The target is RecO, a DNA repair protein from Eubacteriales; the sequence shown may be one domain of it. Its binding site spans helices, neighboring loops and an exposed strand edge.

Target sequence: MALIRTKGLVIKEVYVDDADKIITLMTEDIGKISVSARGARKNGRQAYGTQILTYGQYILYKGRNSYSLNGCDILTSFFDLANDLERFTYAAHMMELASDACTDDQTTGRVLNLLLHGLNALNKGREPMLISSAFSMKLAQVCGYPPHVTSCANCHTKELETIYFSFKKCGFICEVCAKNDGDALPVTIGTAKAILHVLCSDQAGVFSFNLSSENLERFSDISNRYIAERFDKRYEKLNYLKEIRQVSYHLGGE

The starting design is a 64-residue minibinder: SFLKFYRAFLAFMEDAEENGHIENPDLDSRLFRKFFKEDAGDDGYFINDEFYIDSDDPLAFDKQ

This is the structural model for those sequences.
């Protein structure tokens, strides 16, 4: 029955009984935890403090088998993203990826910090496809799966002029090796620079670039497929986002 | 050309390793931003200083 104080982001909330919630907190120092919030739906401060996309300071009782909420102070909220279906769907996708990435307490803290920077960028009106794609690429590195970018992943030449991305070799391959890969995607110069930018930047700098439409589409294709294969999971919100973007493109084109 | 940029990038990474910084590229992004900033434009990749937050505190964006 010790009191624990931690900062965390609410990534999921589930209503239980008449007045209670169970939330998932991604915390800076005690991992991804499930927290029982008794009466939270009837207490104004706790109702807002346990809302999805809330970042706060939480005081918890650690029981034998569970955490329960003692108190909370809201530091910031990203819930304004819920006013824009596309942005909210990207945020939900990023939170799903982040949740899947949390394997231990240290990794969870690094993932949380990256996610907070990404959510901030979305909330500031940045291009959501760019933010989501950069998040995915950096997350792969945070989880120990950085793509190989310092030579051809097949023949190891450092003389890379024309680059492909190989999902089989998990990184850059040269044009010669790409002929026999069968599944590699060509990488434009701008997309290659975006990949290098993300992998080399600290988390505060990851999102500090823009891409033209052609480069963004290629960067997104590579980033989304790479992380999905590393996590061995299909991310269904990406299919929904494709549908949303197709409708918007059609209406904009008319 | 990309090869010229890539050779310079590899040299930058090798120098960072020799100075004991790490095998992983989570280096000070100010150094990488300076390196990348001088190569702006024609390839559809653009540094955006407006959105750089030089702080470990993710809430620092509200203080600018």
């Amino acid at each position: 029955m010790a009191l624990i104080r931690t900062k965390g982001l609410v990534i999921k909330e589930v209503y239980v009984d008449d007045a209670d919630k169970i939330i998932t907190l991604m915390t800076e120092d005690i991992g991804k935890i499930s927290v029982s919030a008794r009466g939270a739906r009837k207490n104004g401060r706790q109702a807002y403090g346990t809302q999805i996309l809330t970042y706060g300071q939480y005081i918890l009782y650690k029981g034998r088998n569970s955490y329960s909420l003692n108190g909370c102070d809201i530091l910031t909220s990203f819930f304004d993203l819920a006013n824009d279906l596309e942005r909210f769907t990207y945020a939900a996708h990023m939170m799903e990826l982040a949740s899947d990435a949390c394997t231990d307490d240290q990794t969870t803290g690094r993932v949380l910090n990256l996610l907070l920077h990404g959510l901030n960028a979305l909330n500031k009106g940045r291009e959501p496809m760019l933010i989501s794609s950069a998040f995915s690429m950096k997350l792969a590195q945070v989880c120990g799966y950085p793509p190989h970018v310092t030579s051809c992943a097949n023949c190891h030449t450092k003389e890379l002029e024309t680059i492909y991305f190989s999902f089989k070799k998990c990184g850059f391959i040269c044009e010669v090796c790409a002929k026999n890969d069968g599944d590699a995607l060509p990488v434009t110069i701008g997309t290659a620079k975006a990949i290098l930018h993300v992998l080399c930047s600290d988390q505060a700098g990851v999102f500090s670039f823009n891409l033209s439409s052609e480069n963004l589409e290629r960067f997104s294709d590579i980033s989304n497929r790479y992380i999905a294969e590393r996590f061995d999971k299909r991310y269904e919100k990406l299919n929904y986002l494709k549908e949303i973007r197709q409708v918007s493109y059609h209406l904009g084109g008319e | 050309s990309f090869l010229k940029f890539y050779r310079a990038f590899l040299a930058f990474m090798e120098d960072a390793e020799e100075n004991g910084h790490i095998e992983n590229p989570d280096l000070d992004s100010r150094l990488f931003r300076k390196f990348f900033k001088e190569d702006a434009g024609d390839d559809g990749y653009f540094i955006n200083d407006e959105f750089y937050i030089d702080s470990d505190d993710p809430l620092a964006f509200d203080k600018q």

Every structure here, and every gain, loss or lack of change in stability, is estimated by computation rather than measured.

What happens when the binder receives L27→R and F46→I together?

Predicted stability stays about the same, so the starting design is kept. In helix 2, L27 only grazes target C200, S201 and D202, and arginine finds no steady partner. In strand 1, isoleucine loses the packing of F46 against target N210 but keeps the hydrogen bond between their backbones.

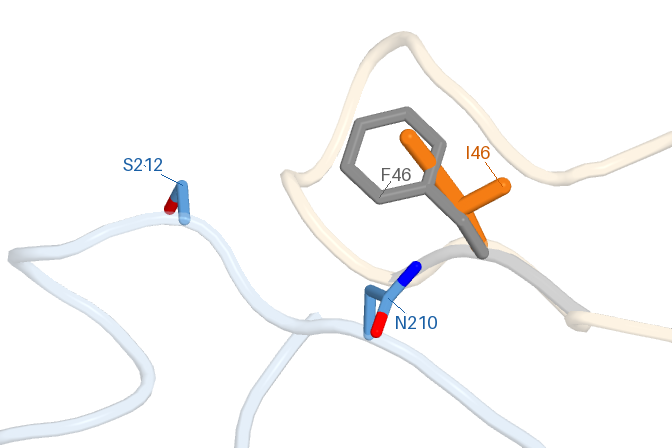
F46→I beside target N210 and S212, with the old side chain in gray, the new one in orange and target residues in blue. Here and below, any dashes link polar atoms that lie close in one sampled model; the description keeps to bonds found in a majority of the models.

What does D39→N do in the binder's second helix?

It is predicted to stabilize the complex and is carried forward. Asparagine keeps the backbone hydrogen bond to target K193 but gives up the salt bridge. Elsewhere, binder E14 pairs with target K158, and binder F36 reaches target C200. The lost salt bridge may be dispensable because binder D43 also pairs with that lysine.

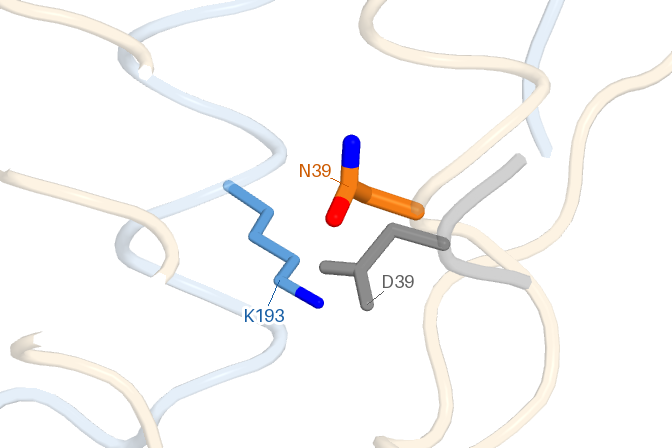
D39→N with target K193.

How does the pair L3→R and D43→L fare?

This variant is predicted to destabilize the complex greatly and is dropped. In helix 1, L3 lies against target E159, L160 and E161, whereas arginine contacts only E161. Loop residue D43 touches target I189, forms a salt bridge with K193 and makes a backbone hydrogen bond to N215; leucine does none of this. The binder shifts, and its G44 loses a backbone bond to target S212. Either mutation could be responsible.

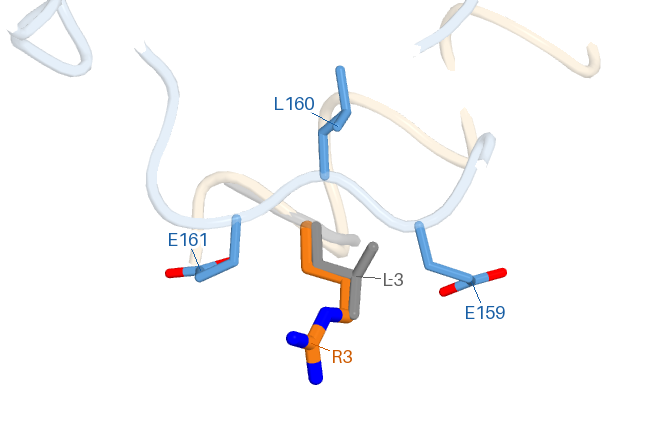
L3→R with target E159, L160 and E161.

What follows from reversing a charge with D26→K?

The computed effect is neutral, and the mutation is left out. The helix 2 aspartate hardly reaches target D202, while lysine forms a salt bridge with it. Binder E14 loses its bridge to target K158, which may offset the gain.

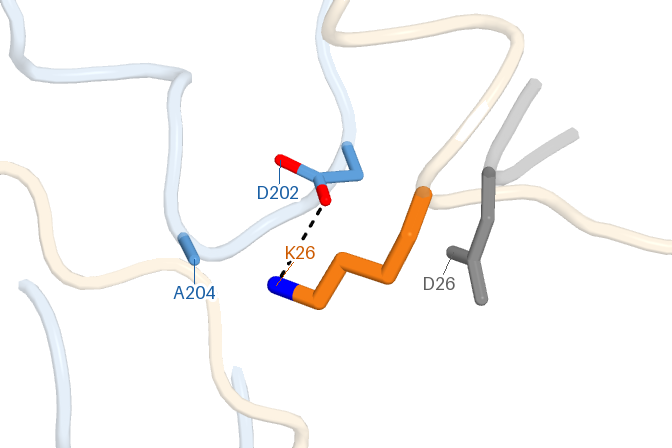
D26→K near target D202 and A204.

And if strand 1 carries F46→E?

The complex is predicted to be about as stable as before, so F46 stays. Glutamate loses the packing on target N210 but preserves the backbone hydrogen bond, suggesting that this position works mainly through its main chain.

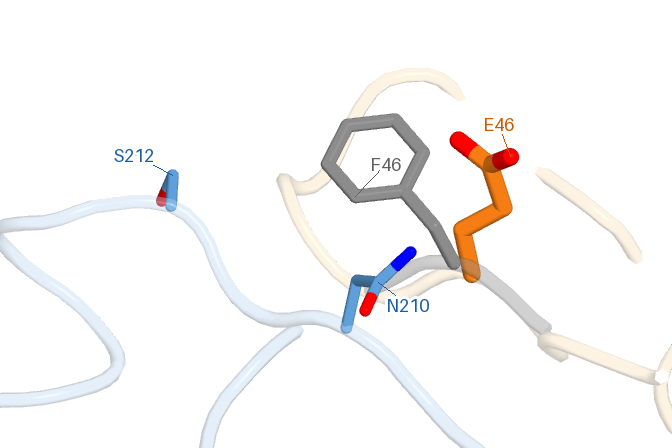
F46→E with target N210 and S212.

What if F46→E is combined with Y52→D?

No real change in stability is predicted, and neither is adopted. Glutamate again holds the backbone bond to target N210. In the binder's loop, Y52 rests on target A204 and G205, while aspartate makes no lasting contact, so that small patch seems to contribute little.

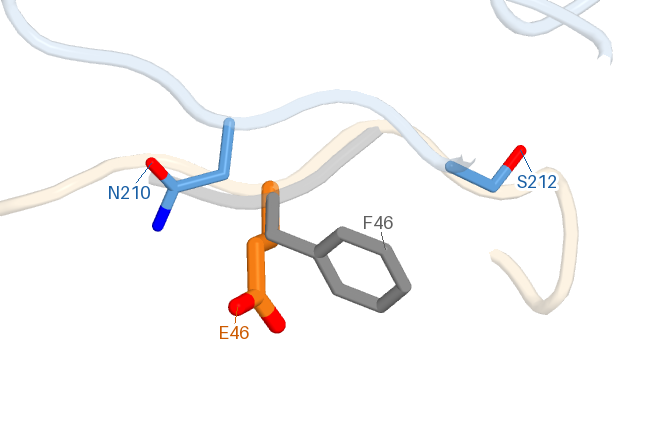
F46→E in the double variant, near target N210 and S212.

How do L10→A and F36→Y affect the complex?

They are predicted to destabilize it and are set aside. In helix 1, L10 packs against target T150 and K158, which the short alanine scarcely reaches. In helix 2, F36 covers target L196, H197 and C200; tyrosine keeps H197 but turns to K193, touching it and hydrogen bonding to its backbone. Both mutations give up nonpolar contact, and this variant cannot separate their effects.

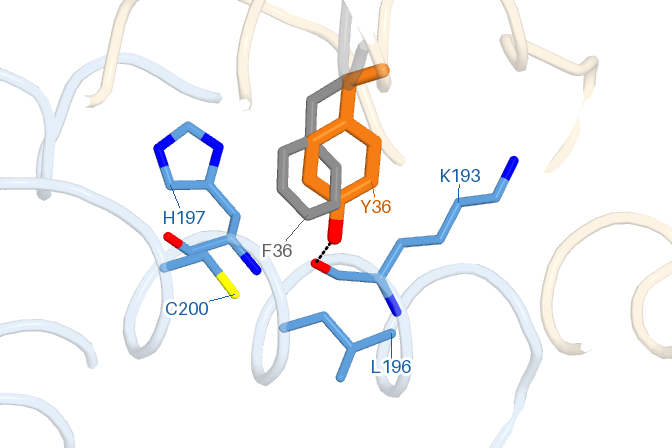
F36→Y among target K193, L196, H197 and C200.

What comes of D28→L in helix 2?

The mutation is predicted to stabilize the complex and joins D39→N in the best design so far. Aspartate has no steady target contact, and leucine only brushes target C200, so direct packing explains little. Binder S29, D43 and F51 gain contacts with target S201, K193 and S208, respectively. Leucine favors helices more than aspartate does and may steady this segment.

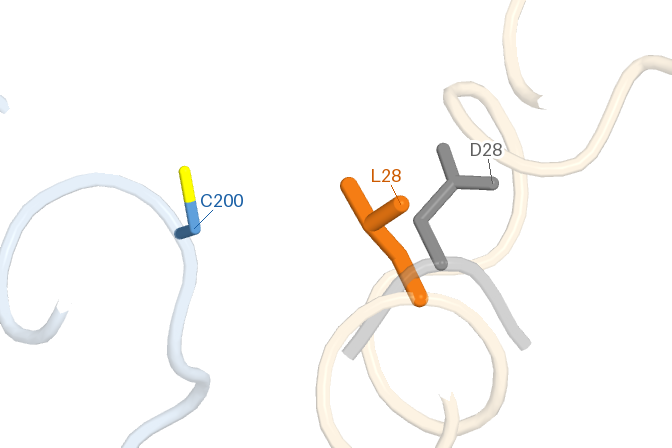
D28→L beside target C200.

What about P58→I in the binder's long final loop?

Isoleucine is predicted to destabilize the complex, so proline remains. Packing moves from target H117 to N120, and neighboring binder L59 loses contact with target T76. The rigid proline ring may help hold the loop in a shape that fits this surface.

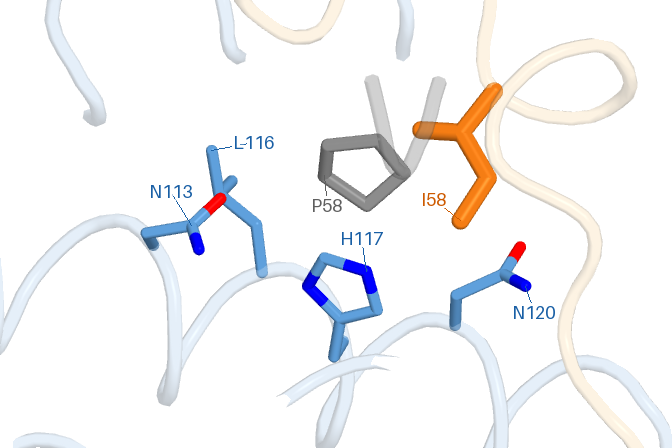
P58→I with target N113, L116, H117 and N120.

Where does Y45→R in strand 1 lead?

It is predicted to destabilize the complex and is not kept. The tyrosine nestles among target G190, K193, A194, H197, F209 and L211 and hydrogen bonds to H197. Arginine holds none of these contacts, the binder shifts, and its F36 leaves target L196 and H197. A flexible, positive side chain probably suits this partly nonpolar pocket poorly, especially beside a lysine.

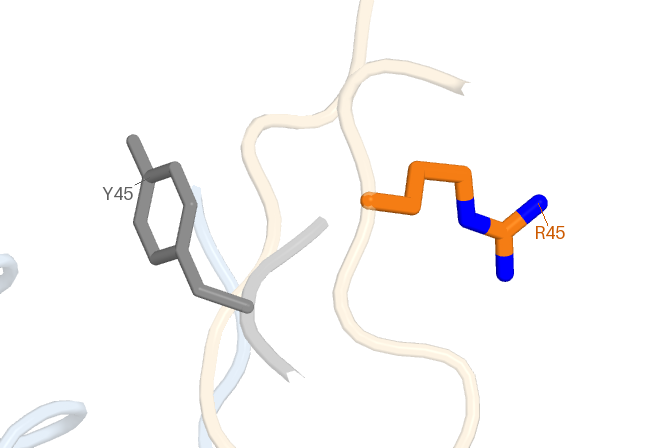
Y45→R, with the old binder laid onto the new pose and no target residue close enough to be drawn.

What do D26→K and D62→L do together?

The pair is predicted to stabilize the complex, and both are carried forward. Binder D26 now sits near the like charge of target D202; lysine removes that repulsion while making little contact. Loop residue D62 has no steady partner, whereas leucine packs against target Y55 and T76. Since D26→K alone is neutral in an earlier background, the new packing is the likelier cause, though D62→L is not tested alone.

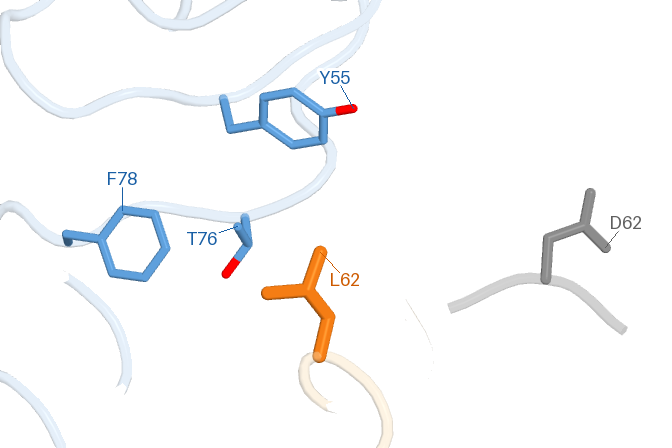
D62→L with target Y55, T76 and F78, the old binder laid onto the new pose.

How does the complex respond to F2→D with N48→D?

Its predicted stability hardly moves, and the best design so far stands. In helix 1, F2 touches target L160, I163, I189 and A192, while aspartate retains only I189. At loop position 48, aspartate keeps asparagine's hydrogen bonds to target S208 and N210. New packing by binder F5 and Y6 may compensate for the missing ring.

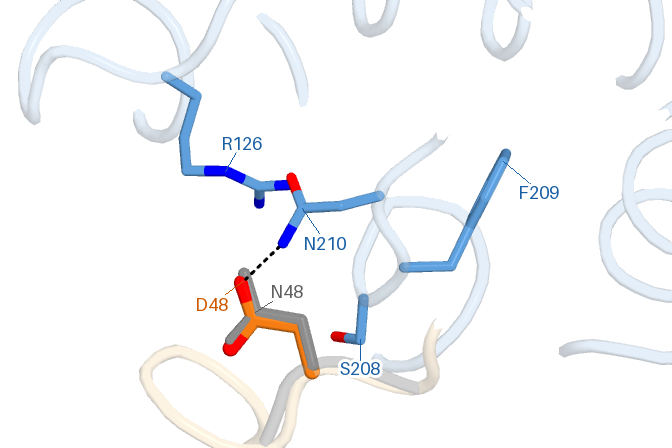
N48→D with target R126, S208, F209 and N210.

What does F46→E do in this updated background?

It is predicted neither to stabilize nor to destabilize the complex appreciably, and is not taken up. Glutamate swaps packing on target N210 for an extra hydrogen bond to it, and the backbone pairing persists.

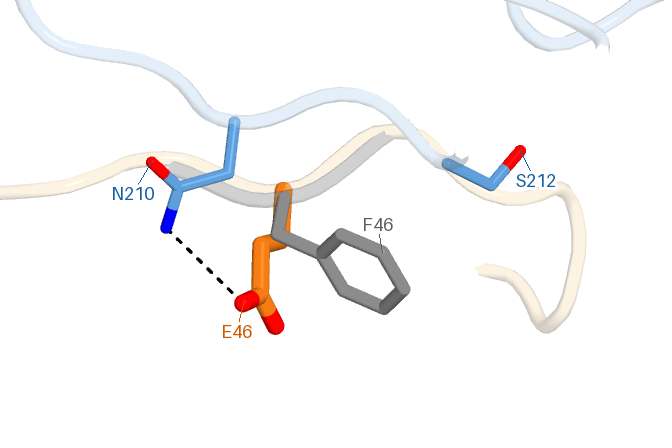
F46→E next to target N210 and S212.

What is the effect of L28→I?

The prediction is essentially unchanged, so leucine stays. Isoleucine loses the faint touch on target C200, which suggests that the benefit at this helix position comes more from replacing aspartate than from that contact.

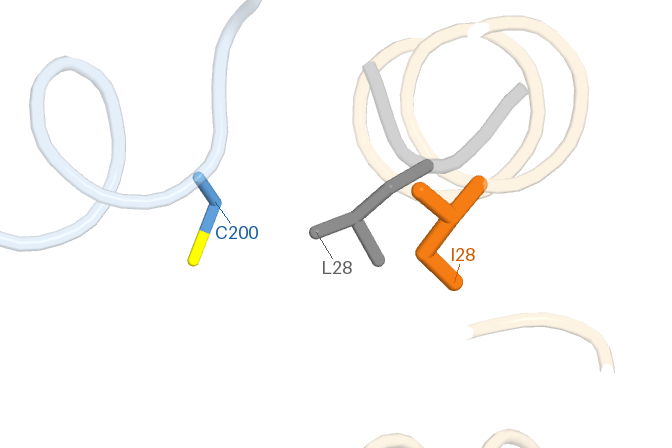
L28→I near target C200.

How does F36→Y behave on its own?

Computed stability is level with the best design so far, which keeps F36. Tyrosine still packs against target K193 and H197, trading contact with L196 for a hydrogen bond to the K193 backbone. This points to L10→A as the likelier liability in the earlier pair, although the backgrounds differ.

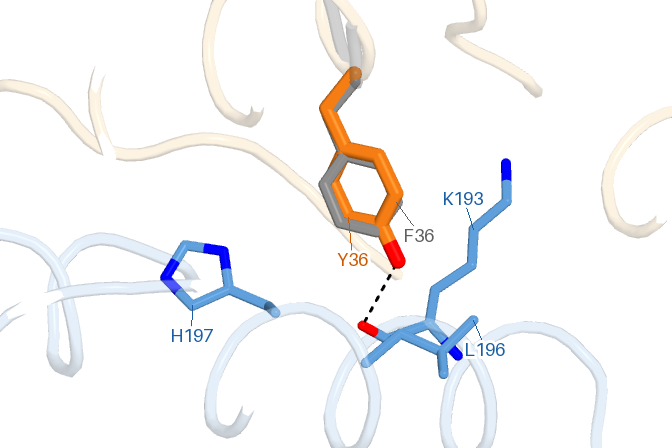
F36→Y with target K193, L196 and H197.

And what of F9→H in helix 1?

The predicted effect is neutral, and F9 is retained. Phenylalanine touches target L196 and C200, while histidine keeps only L196. A smaller, more polar ring appears to be tolerated here.

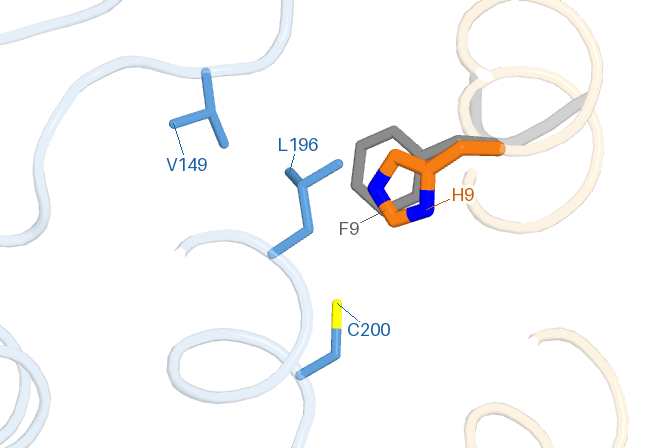
F9→H with target V149, L196 and C200.

Which design ranks highest overall?

It carries D26→K, D28→L, D39→N and D62→L, which together are predicted to stabilize the complex greatly relative to the start.

Final sequence: SFLKFYRAFLAFMEDAEENGHIENPKLLSRLFRKFFKENAGDDGYFINDEFYIDSDDPLAFLKQ

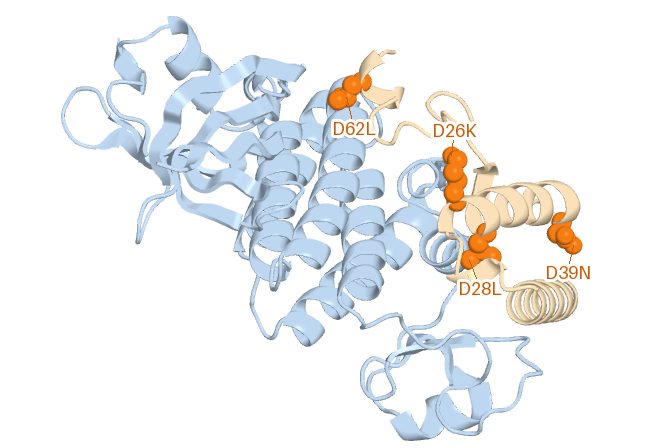
The whole final complex, with the target in pale blue, the binder in pale orange and side chains that differ from the start as orange spheres.

What, then, does this target want from a binder?

The predictions favor tyrosine at binder position 45, in the pocket around target H197 and F209, with aromatic rings at binder positions 9, 32 and 36 along the target helix from K193 to C200. Binder positions 44, 46 and 48 pair with the target's backbone, and the side chain at 46 can vary. The models also favor proline at binder position 58 and uncharged residues at 28 and 39. Less certainly, since the evidence comes from paired mutations, they favor leucines at 3, 10 and 62 and an aspartate at 43 facing target K193.

The changes to avoid, by these predictions, are arginine at binder position 45, isoleucine at 58, the combination of L3→R and D43→L, and probably shortening L10. An added salt bridge or hydrogen bond at binder position 26, 36 or 46 brings no predicted gain by itself.